Q: The target is a muconolactone delta-isomerase family protein from an unclassified Streptomyces: MEFLVDMVTSVPDGTSDEAVSQMRAREADRSRQLAAQGHLRRLWRPPLAPGEWRTWGLFSAQDAADLETVLASMPLRVWRHDTVTPLTAHPNDPGTTD

The starting design is an 83-residue minibinder: MTVLEYLERESFKQAVKEDLAFFTDADLLALARYNGEQLAAELAENPNIDENLPEAAAYLTHRRFVEIIYEILREQLEARGLA

The predicted pose of the binder on its target:
């Protein structure tokens, strides 16, 4: 199954720039691992207000529970709220072949 | 395996501890305050949520995640002599 995930990150006031930098680096590494596993398909930056940290992701997982374990494994999860929308195949999707 | 079972695993908790290893004392205190505020806000918004509804599953999962993170933070702060 595929899922659209709206990932909103909020770093607590008083957090050091180094903690943010290290967590960004660890998130990038985990994202590459998830892509190699077939879980993370796409990432986009939506239109953002100044200072906003938000990402839209296309994920693949067996079901919603499997997706939640994938999201929980991501380092930025400690600063993040995710909104999950399950997707169904569209008959005109050019990515699907009969 | 359910997401709640995953969150209870030592491998998950160890991964979180490794992610937080670079945090200063101030970084950990800020995250602990943030988690406490999140739990308080969630309880205020959802005082009577029906646990059998599909939307309750996402709420309970997030609440359990924040609780586990807070437990890890408390352990880390205690190890540093801060709690």
């Amino acid at each position: 199954m595929e899922f659209l995930v709206d990932m909103v990150t909020s770093v607590p006031d008083g957090t050091s720039d180094e903690a943010v930098s290290q967590m960004r680096a660890r998130e990038a590494d985990r994202s590459r691992q998830l892509a190699a596993q077939g879980h993370l398909r796409r990432l986009w930056r939506p239109p953002l207000a100044p200072g906003e940290w938000r990402t839209w992701g296309l994920f693949s997982a067996q079901d919603a529970a499997d997706l939640e374990t994938v999201l929980a494994s991501m380092p930025l999860r400690v600063w993040r709220h995710d909104t999950v929308t399950p997707l169904t195949a569209h008959p005109n999707d050019p990515g699907t072949t009969d | 395996m359910t997401v709640l079972e995953y969150l209870e695993r030592e491998s998950f908790k160890q991964a979180v501890k490794e992610d937080l290893a670079f945090f200063t004392d101030a970084d950990l205190l800020a995250l602990a305050r943030y988690n406490g505020e999140q739990l308080a806000a969630e309880l205020a918004e959802n005082p009577n949520i029906d646990e059998n509804l599909p939307e309750a599953a996402a709420y309970l999962t997030h609440r359990r995640f924040v609780e586990i993170i807070y437990e890890i933070l408390r352990e880390q702060l205690e190890a540093r002599g801060l709690a």

Where do they meet?

A: The site includes a target loop around Pro12 and Ser16, a helix bearing Ala19, Met23 and Arg26, and a mostly helical stretch from Ala64 to Trp79. The binder sets Phe23 against target Ala19, Met23 and Trp79, and Phe65 against target Ala72, Arg77 and Val78, while its Asp19 pairs with target Arg26. All structures and binding effects here are computed predictions, not measurements. Each variant alters the binder and is compared with the baseline, the best design so far.

Q: Summarise the binding consequence of Tyr6 to Phe, Ile49 to Leu and His62 to Tyr.

A: Predicted binding is essentially unaltered, so the baseline stays. Phe6 keeps target Thr69 but loses Ala72, and Tyr62 reproduces the histidine's hydrogen bond and packing with target His81. Position 49, in a loop, has no steady contact either way.

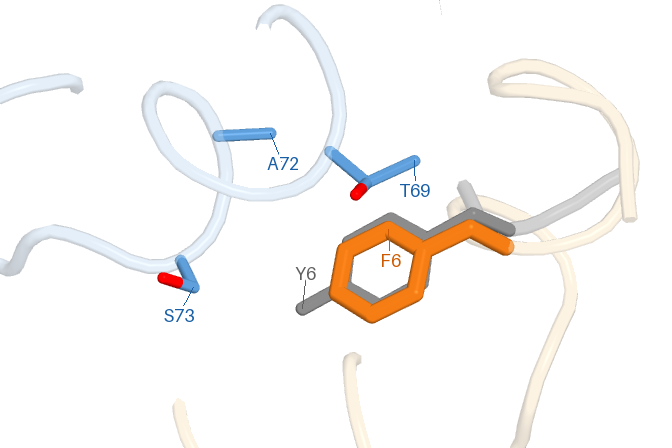
Tyr6 to Phe near target Thr69, Ala72 and Ser73, with the old side chain gray, the new one orange and target residues blue. These views use one predicted model apiece and draw its polar contacts as dashes; the text counts only contacts that most of the models share.

Q: Are Leu7 to Tyr, Glu18 to Phe, Asp19 to Asn and Phe23 to Tyr neutral together?

A: No, they're predicted to be highly detrimental. Tyr7 gains a hydrogen bond to target Glu68, and Phe18 rests on target Arg26. But Asn19 trades the Arg26 salt bridge for a hydrogen bond, and Tyr23 loses target Ala19 and Trp79. The added hydroxyl may suit that nonpolar patch poorly.

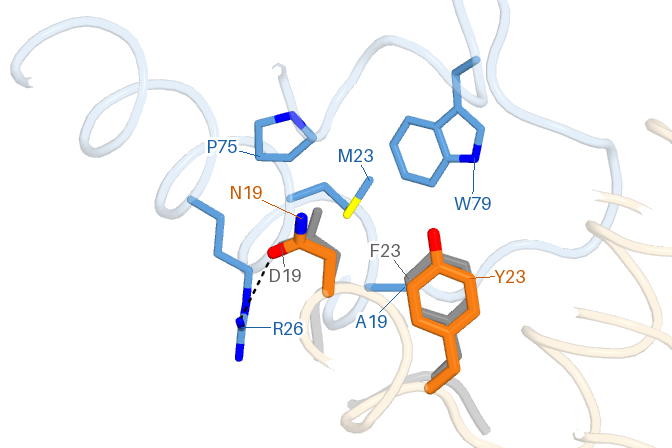
Asp19 to Asn and Phe23 to Tyr near target Met23, Arg26 and Trp79.

Q: Is the variant with Tyr34 to Gln and His62 to Asp a stronger binder?

A: Yes, it's predicted to be stronger and becomes the baseline. On helix 3, Gln34 keeps the tyrosine's contact with target Pro12 and adds a hydrogen bond to the Ser10 backbone. On helix 4, Asp62 gives up target His81 for a salt bridge with Arg77. Either new polar link could account for the gain.

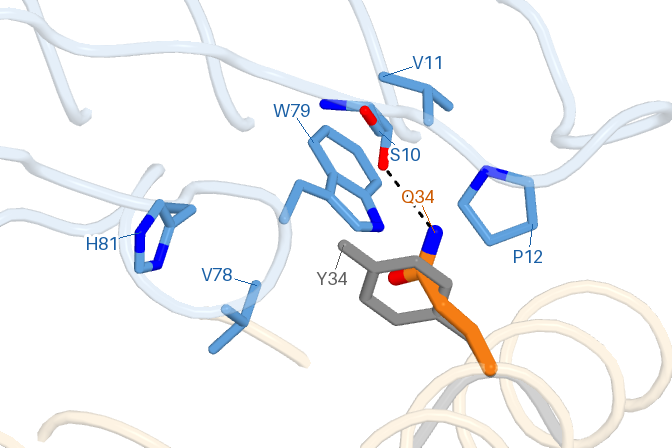
Tyr34 to Gln near target Ser10 and Pro12.

Q: Ala30 to Lys with Gln34 to Ile: good idea or bad idea for binding?

A: Bad idea; predicted binding drops sharply, and no reliable complex emerges. Both original residues lie against target Pro12. Isoleucine's side chain cannot hydrogen-bond to target Ser10, and lysine may crowd the loop.

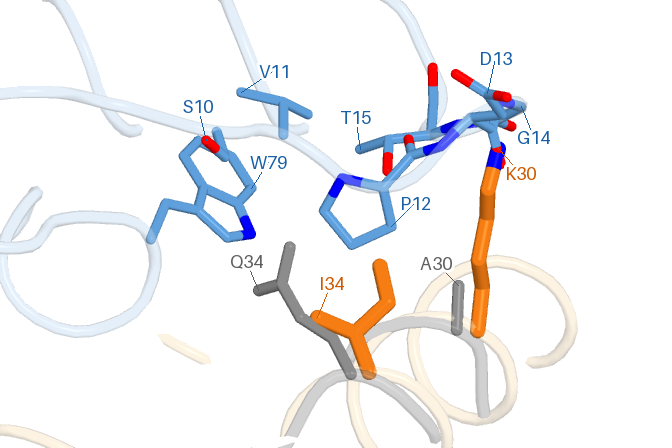
Ala30 to Lys and Gln34 to Ile, overlaid on the baseline pose near target Ser10 and Pro12.

Q: Tell me whether Gln38 to Lys with Glu42 to Leu leaves binding better or worse.

A: Better, by prediction, and both carry forward. Neither position holds a steady contact in the baseline, but Lys38 reaches the backbone of target Val78, its long side chain offering a hydrogen-bond donor. Leu42 stays clear of the target, so any contribution is probably indirect.

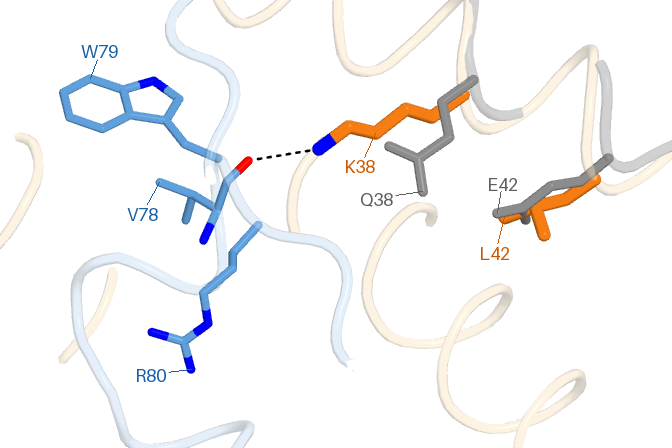
Gln38 to Lys and Glu42 to Leu near target Val78, Trp79 and Arg80.

Q: What is the consequence of Ala57 to Val, Ala58 to Ile, Thr61 to Ala and Ile68 to Val?

A: Enhanced predicted binding, making this the baseline. The two alanines had no steady contact; now Val57 meets target Ala65, and Ile58 meets target Ala64, Glu68 and Val84. Ala61 settles against target Glu68, which threonine only grazed, while Val68 remains outside the interface. Helix 4 seems to bury more surface.

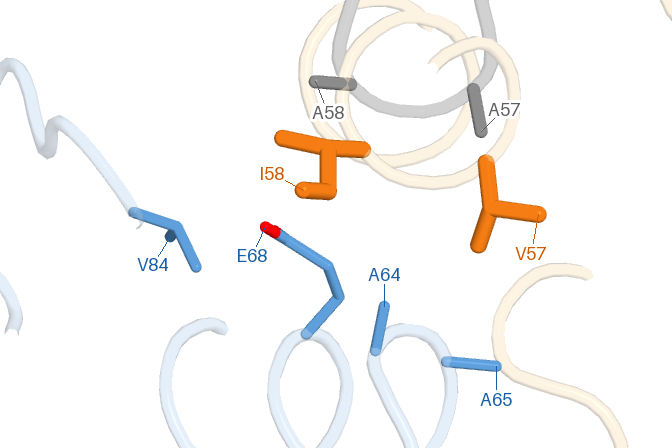
Ala57 to Val and Ala58 to Ile near target Ala64, Ala65, Glu68 and Val84.

Q: Is Asp27 to Glu with Ala30 to Gly a neutral change?

A: No, it's modelled as detrimental. Glu27 preserves the hydrogen bonds to target Ser16 but packs less against it, and Gly30 nearly loses target Pro12. Glycine removes a useful methyl group and may also loosen helix 3.

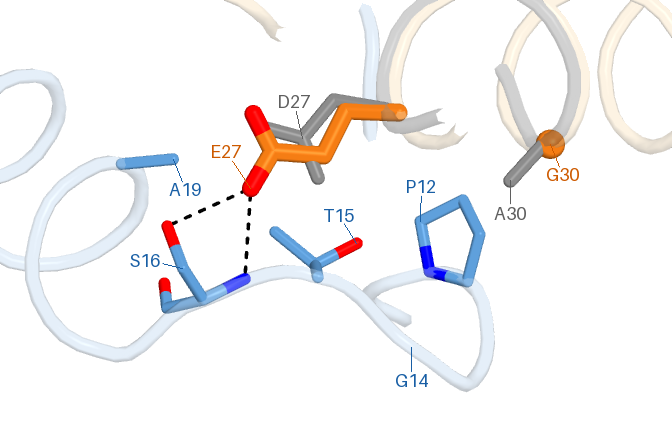
Asp27 to Glu and Ala30 to Gly near target Pro12, Thr15 and Ser16.

Q: Does Thr24 to Phe with Asp62 to Arg give a stronger binder?

A: No, a far weaker one is predicted, with no dependable binding arrangement. Arg62 replaces the salt-bridge partner of target Arg77 with a like charge, which plausibly repels it. Phe24 adds bulk in a loop where threonine just brushed target Ser16.

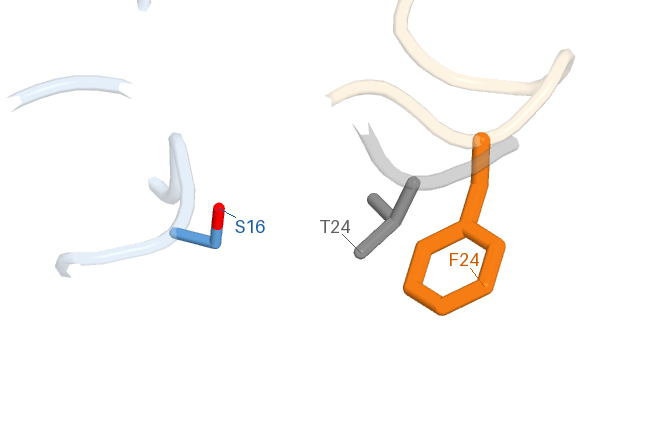
Thr24 to Phe, overlaid on the baseline pose near target Ser16.

Q: Val3 to Tyr, Phe12 to Tyr, Asp19 to His and Phe65 to Glu: good idea or bad?

A: Bad; expected binding falls steeply, and the binder's placement becomes uncertain. The original residues cover target Ala65, Glu68, Ala72 and Val78 and supply the Arg26 salt bridge. Putting a charge in place of the Phe65 ring is one suspect among several.

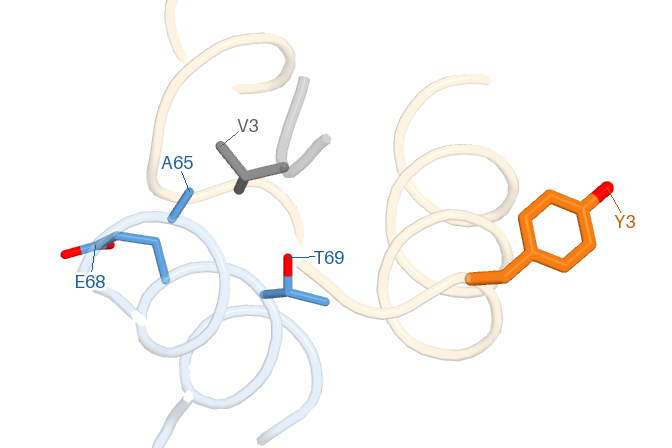
Val3 to Tyr, overlaid on the baseline pose near target Ala65, Glu68 and Thr69.

Q: Do Tyr6 to Ala and Phe23 to Lys leave binding better or worse?

A: Much worse in the prediction, which finds no convincing complex. Alanine removes the ring lying on target Thr69, and lysine brings a charge to target Ala19, Met23 and Trp79, where burying it is probably costly.

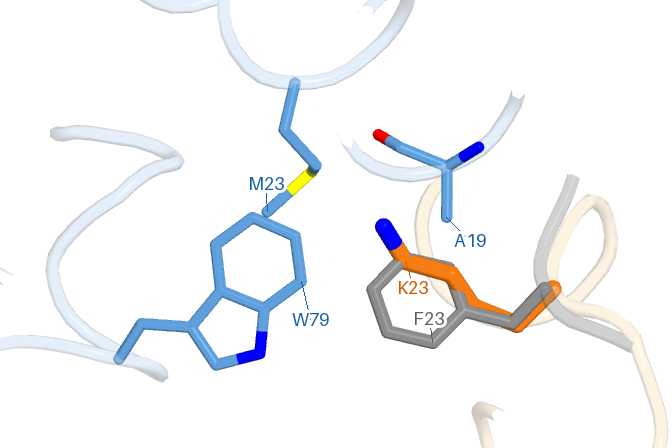
Phe23 to Lys, overlaid on the baseline pose near target Ala19, Met23 and Trp79.

Q: Summarise the effect of Glu18 to Ser with Phe65 to Lys.

A: Reduced predicted binding. Lys65 keeps target Ala72 but loses Arg77 and Val78, and target Arg77 switches its salt bridge from binder Asp62 to Asp19. Ser18 gains a hydrogen bond to target Arg26, apparently too little to offset the missing ring.

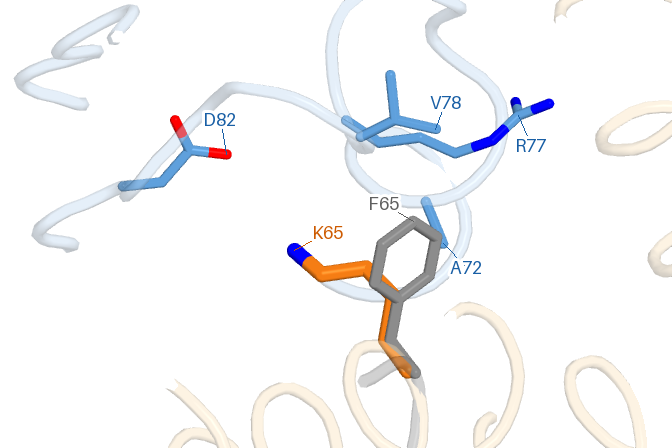
Phe65 to Lys near target Ala72, Arg77 and Val78.

Q: Is Leu7 to Ile with Phe23 to Trp neutral for binding?

A: No, it's computed to be severely detrimental, leaving no trustworthy pose. Leu7 only skims target Ala72, so suspicion falls more on Trp23, which may be too large for the space beside target Ala19, Met23 and Trp79.

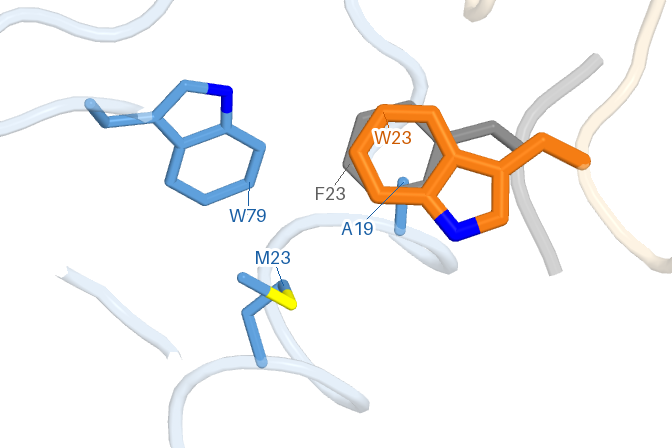
Phe23 to Trp near target Ala19, Met23 and Trp79.

Q: Is the variant with Leu31 to Tyr and Gln34 to Leu stronger?

A: No, it's predicted to be much weaker. Tyr31 keeps target Val78, adding a hydrogen bond to its backbone and contact with Trp79. However, Leu34 loses the bond to target Ser10, binder Ala30 leaves target Pro12, and binder Ile69 leaves target Val78. The larger ring may displace its neighbours.

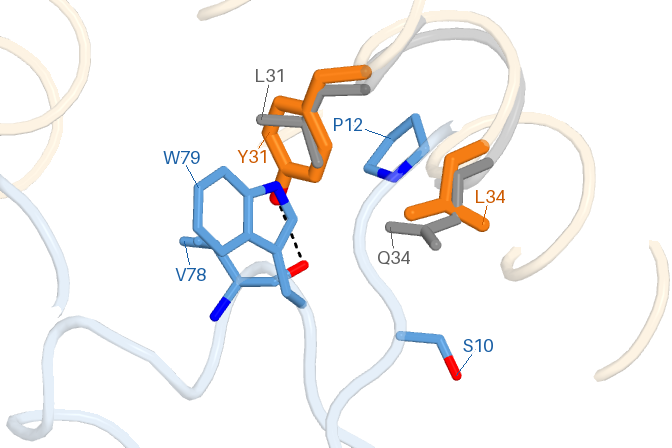
Leu31 to Tyr and Gln34 to Leu near target Ser10, Pro12, Val78 and Trp79.

Q: Leu4 to Phe, Ile49 to Leu and Leu53 to Ser: good idea or bad?

A: Good idea; predicted affinity rises, and this is the new baseline. None of these positions, in helix 1 and a loop, touches the target steadily before or after. Binder Tyr6 regains target Ala72, but the contacts otherwise leave the gain unexplained.

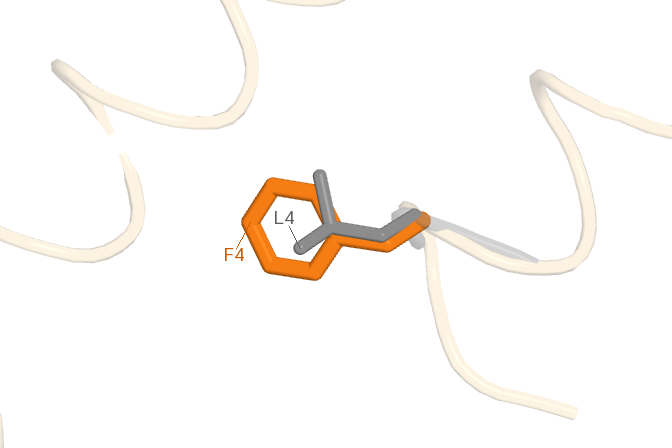
Leu4 to Phe, with no target residue close enough to be drawn.

Q: Tell me how the variant with Phe23 to Tyr, Leu31 to Ser and Gln34 to Ser compares with the baseline.

A: It binds far worse, as modelled. Tyr23 hydrogen-bonds to target Trp79 but loses Met23. Ser31 gives up target Val78, and Ser34 no longer bonds to target Ser10. Both serines are probably too short to do their predecessors' jobs.

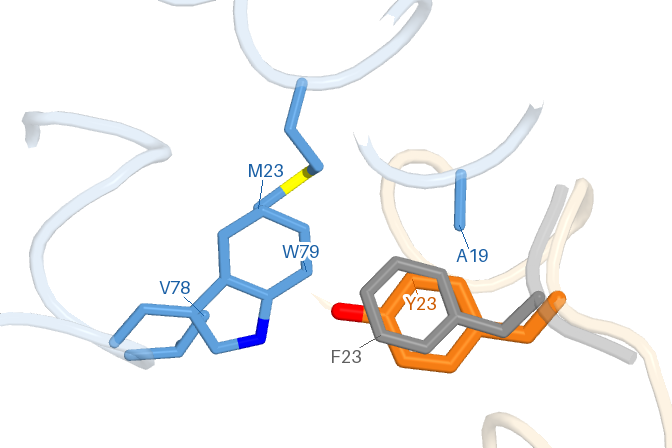
Phe23 to Tyr near target Ala19, Met23 and Trp79.

Q: What follows from Tyr6 to Phe, Glu18 to Gln, Asp19 to Asn and Lys38 to Arg?

A: Roughly unaltered predicted binding, so the baseline stands. Phe6 keeps target Thr69 and Ala72, and Gln18 stays at the fringe of target Arg26. Asn19 hydrogen-bonds to that arginine, suggesting the salt bridge is dispensable here. Lys38, bonded in this baseline to the target Arg80 backbone, gives way to an arginine that bonds to target His81.

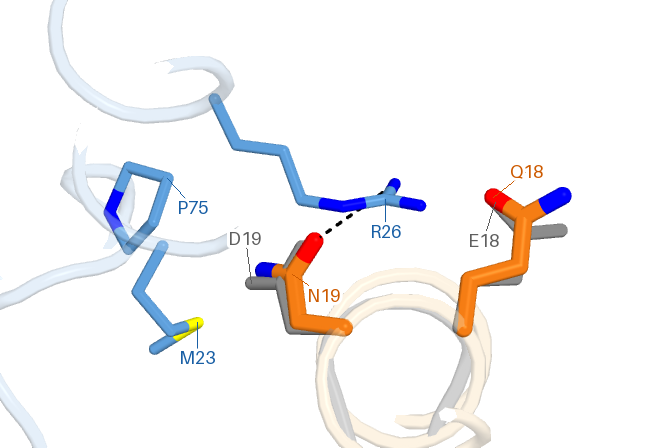
Glu18 to Gln and Asp19 to Asn near target Met23, Arg26 and Pro75.

Q: Are Phe12 to Tyr, Phe22 to Val, Asp27 to Ser and Phe65 to Arg neutral together?

A: No, they're predicted to be strongly detrimental. Tyr12 gains hydrogen bonds to target Ala72 and Arg77, but Val22 loses target Arg26, and Ser27 trades the bonds to target Ser16 for one to Gly14. Arg65 loses target Val78, and binder Asp62 loses its salt bridge. New polar links seem a poor exchange for these contacts.

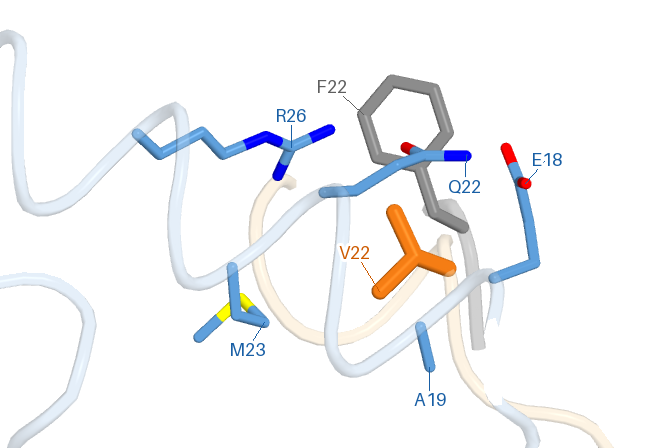
Phe22 to Val near target Ala19, Gln22 and Arg26.

Q: Do Asp27 to Gln, Ala61 to Lys and Phe65 to Glu make a stronger binder?

A: No, it's expected to be far weaker, and no clear pose is found. Gln27 may disturb the bonds to target Ser16, Lys61 may not fit against target Glu68 despite its opposite charge, and Glu65 removes the ring covering target Val78.

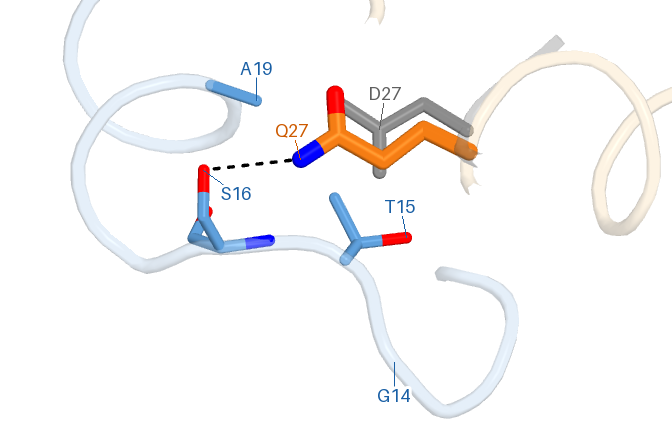
Asp27 to Gln, overlaid on the baseline pose near target Thr15 and Ser16.

Q: Tyr6 to Asn with Ala30 to Met: good idea or bad?

A: Bad idea; predicted binding drops. Met30 extends from target Pro12 to Gly14 and Thr15, but Asn6 loses target Thr69 and Ala72, and binder Val3 and Ile58 both leave target Glu68. The missing ring may outweigh the extra loop contact.

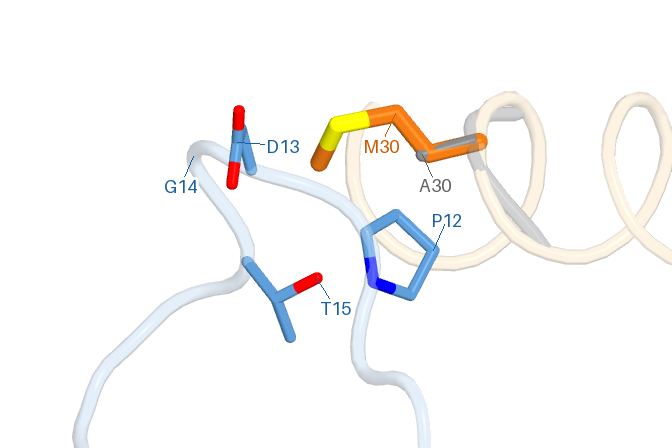
Ala30 to Met near target Pro12, Gly14 and Thr15.

Q: Which design is best overall?

A: The one carrying Phe4, Gln34, Lys38, Leu42, Leu49, Ser53, Val57, Ile58, Ala61, Asp62 and Val68. It is predicted to bind far better than the start, with a confidently modelled interface: MTVFEYLERESFKQAVKEDLAFFTDADLLALARQNGEKLAALLAENPNLDENSPEAVIYLADRRFVEVIYEILREQLEARGLA

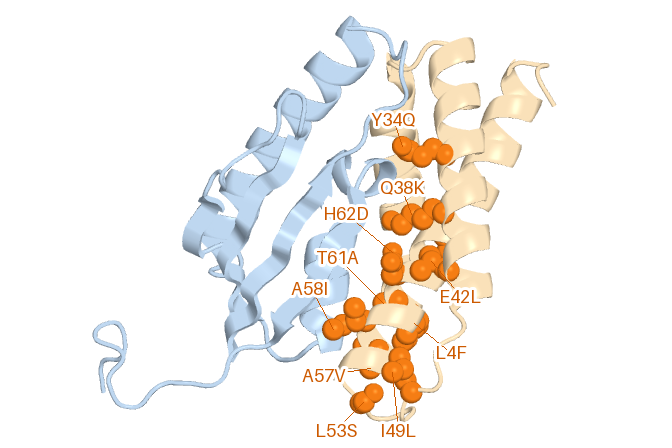
The whole final complex, with the target pale blue, the binder pale orange and side chains that differ from the start as orange spheres.

Q: What does this target want from a binder?

A: Since substitutions come in groups, individual roles are inferences. The predictions favor phenylalanine at binder position 23, against target Ala19, Met23 and Trp79, and at 65, against target Ala72, Arg77 and Val78. Around these, they favor leucine at 31 on target Val78, tyrosine or phenylalanine at 6, valine and isoleucine at 57 and 58 near target Ala64 and Ala65, and alanine at 30 and 61.

Among polar contacts, they favor binder Asp27 for target Ser16, Gln34 for the target Ser10 backbone and Asp62 for target Arg77. Aspartate or asparagine appears to serve at 19, facing target Arg26, and lysine or arginine at 38.

They argue against charge at 23 or 65, a larger ring at 23, a positive residue at 62, and trading the ring at 6 or the reach of Gln34 for shorter side chains. An extra hydrogen bond seldom appears worth lost nonpolar packing.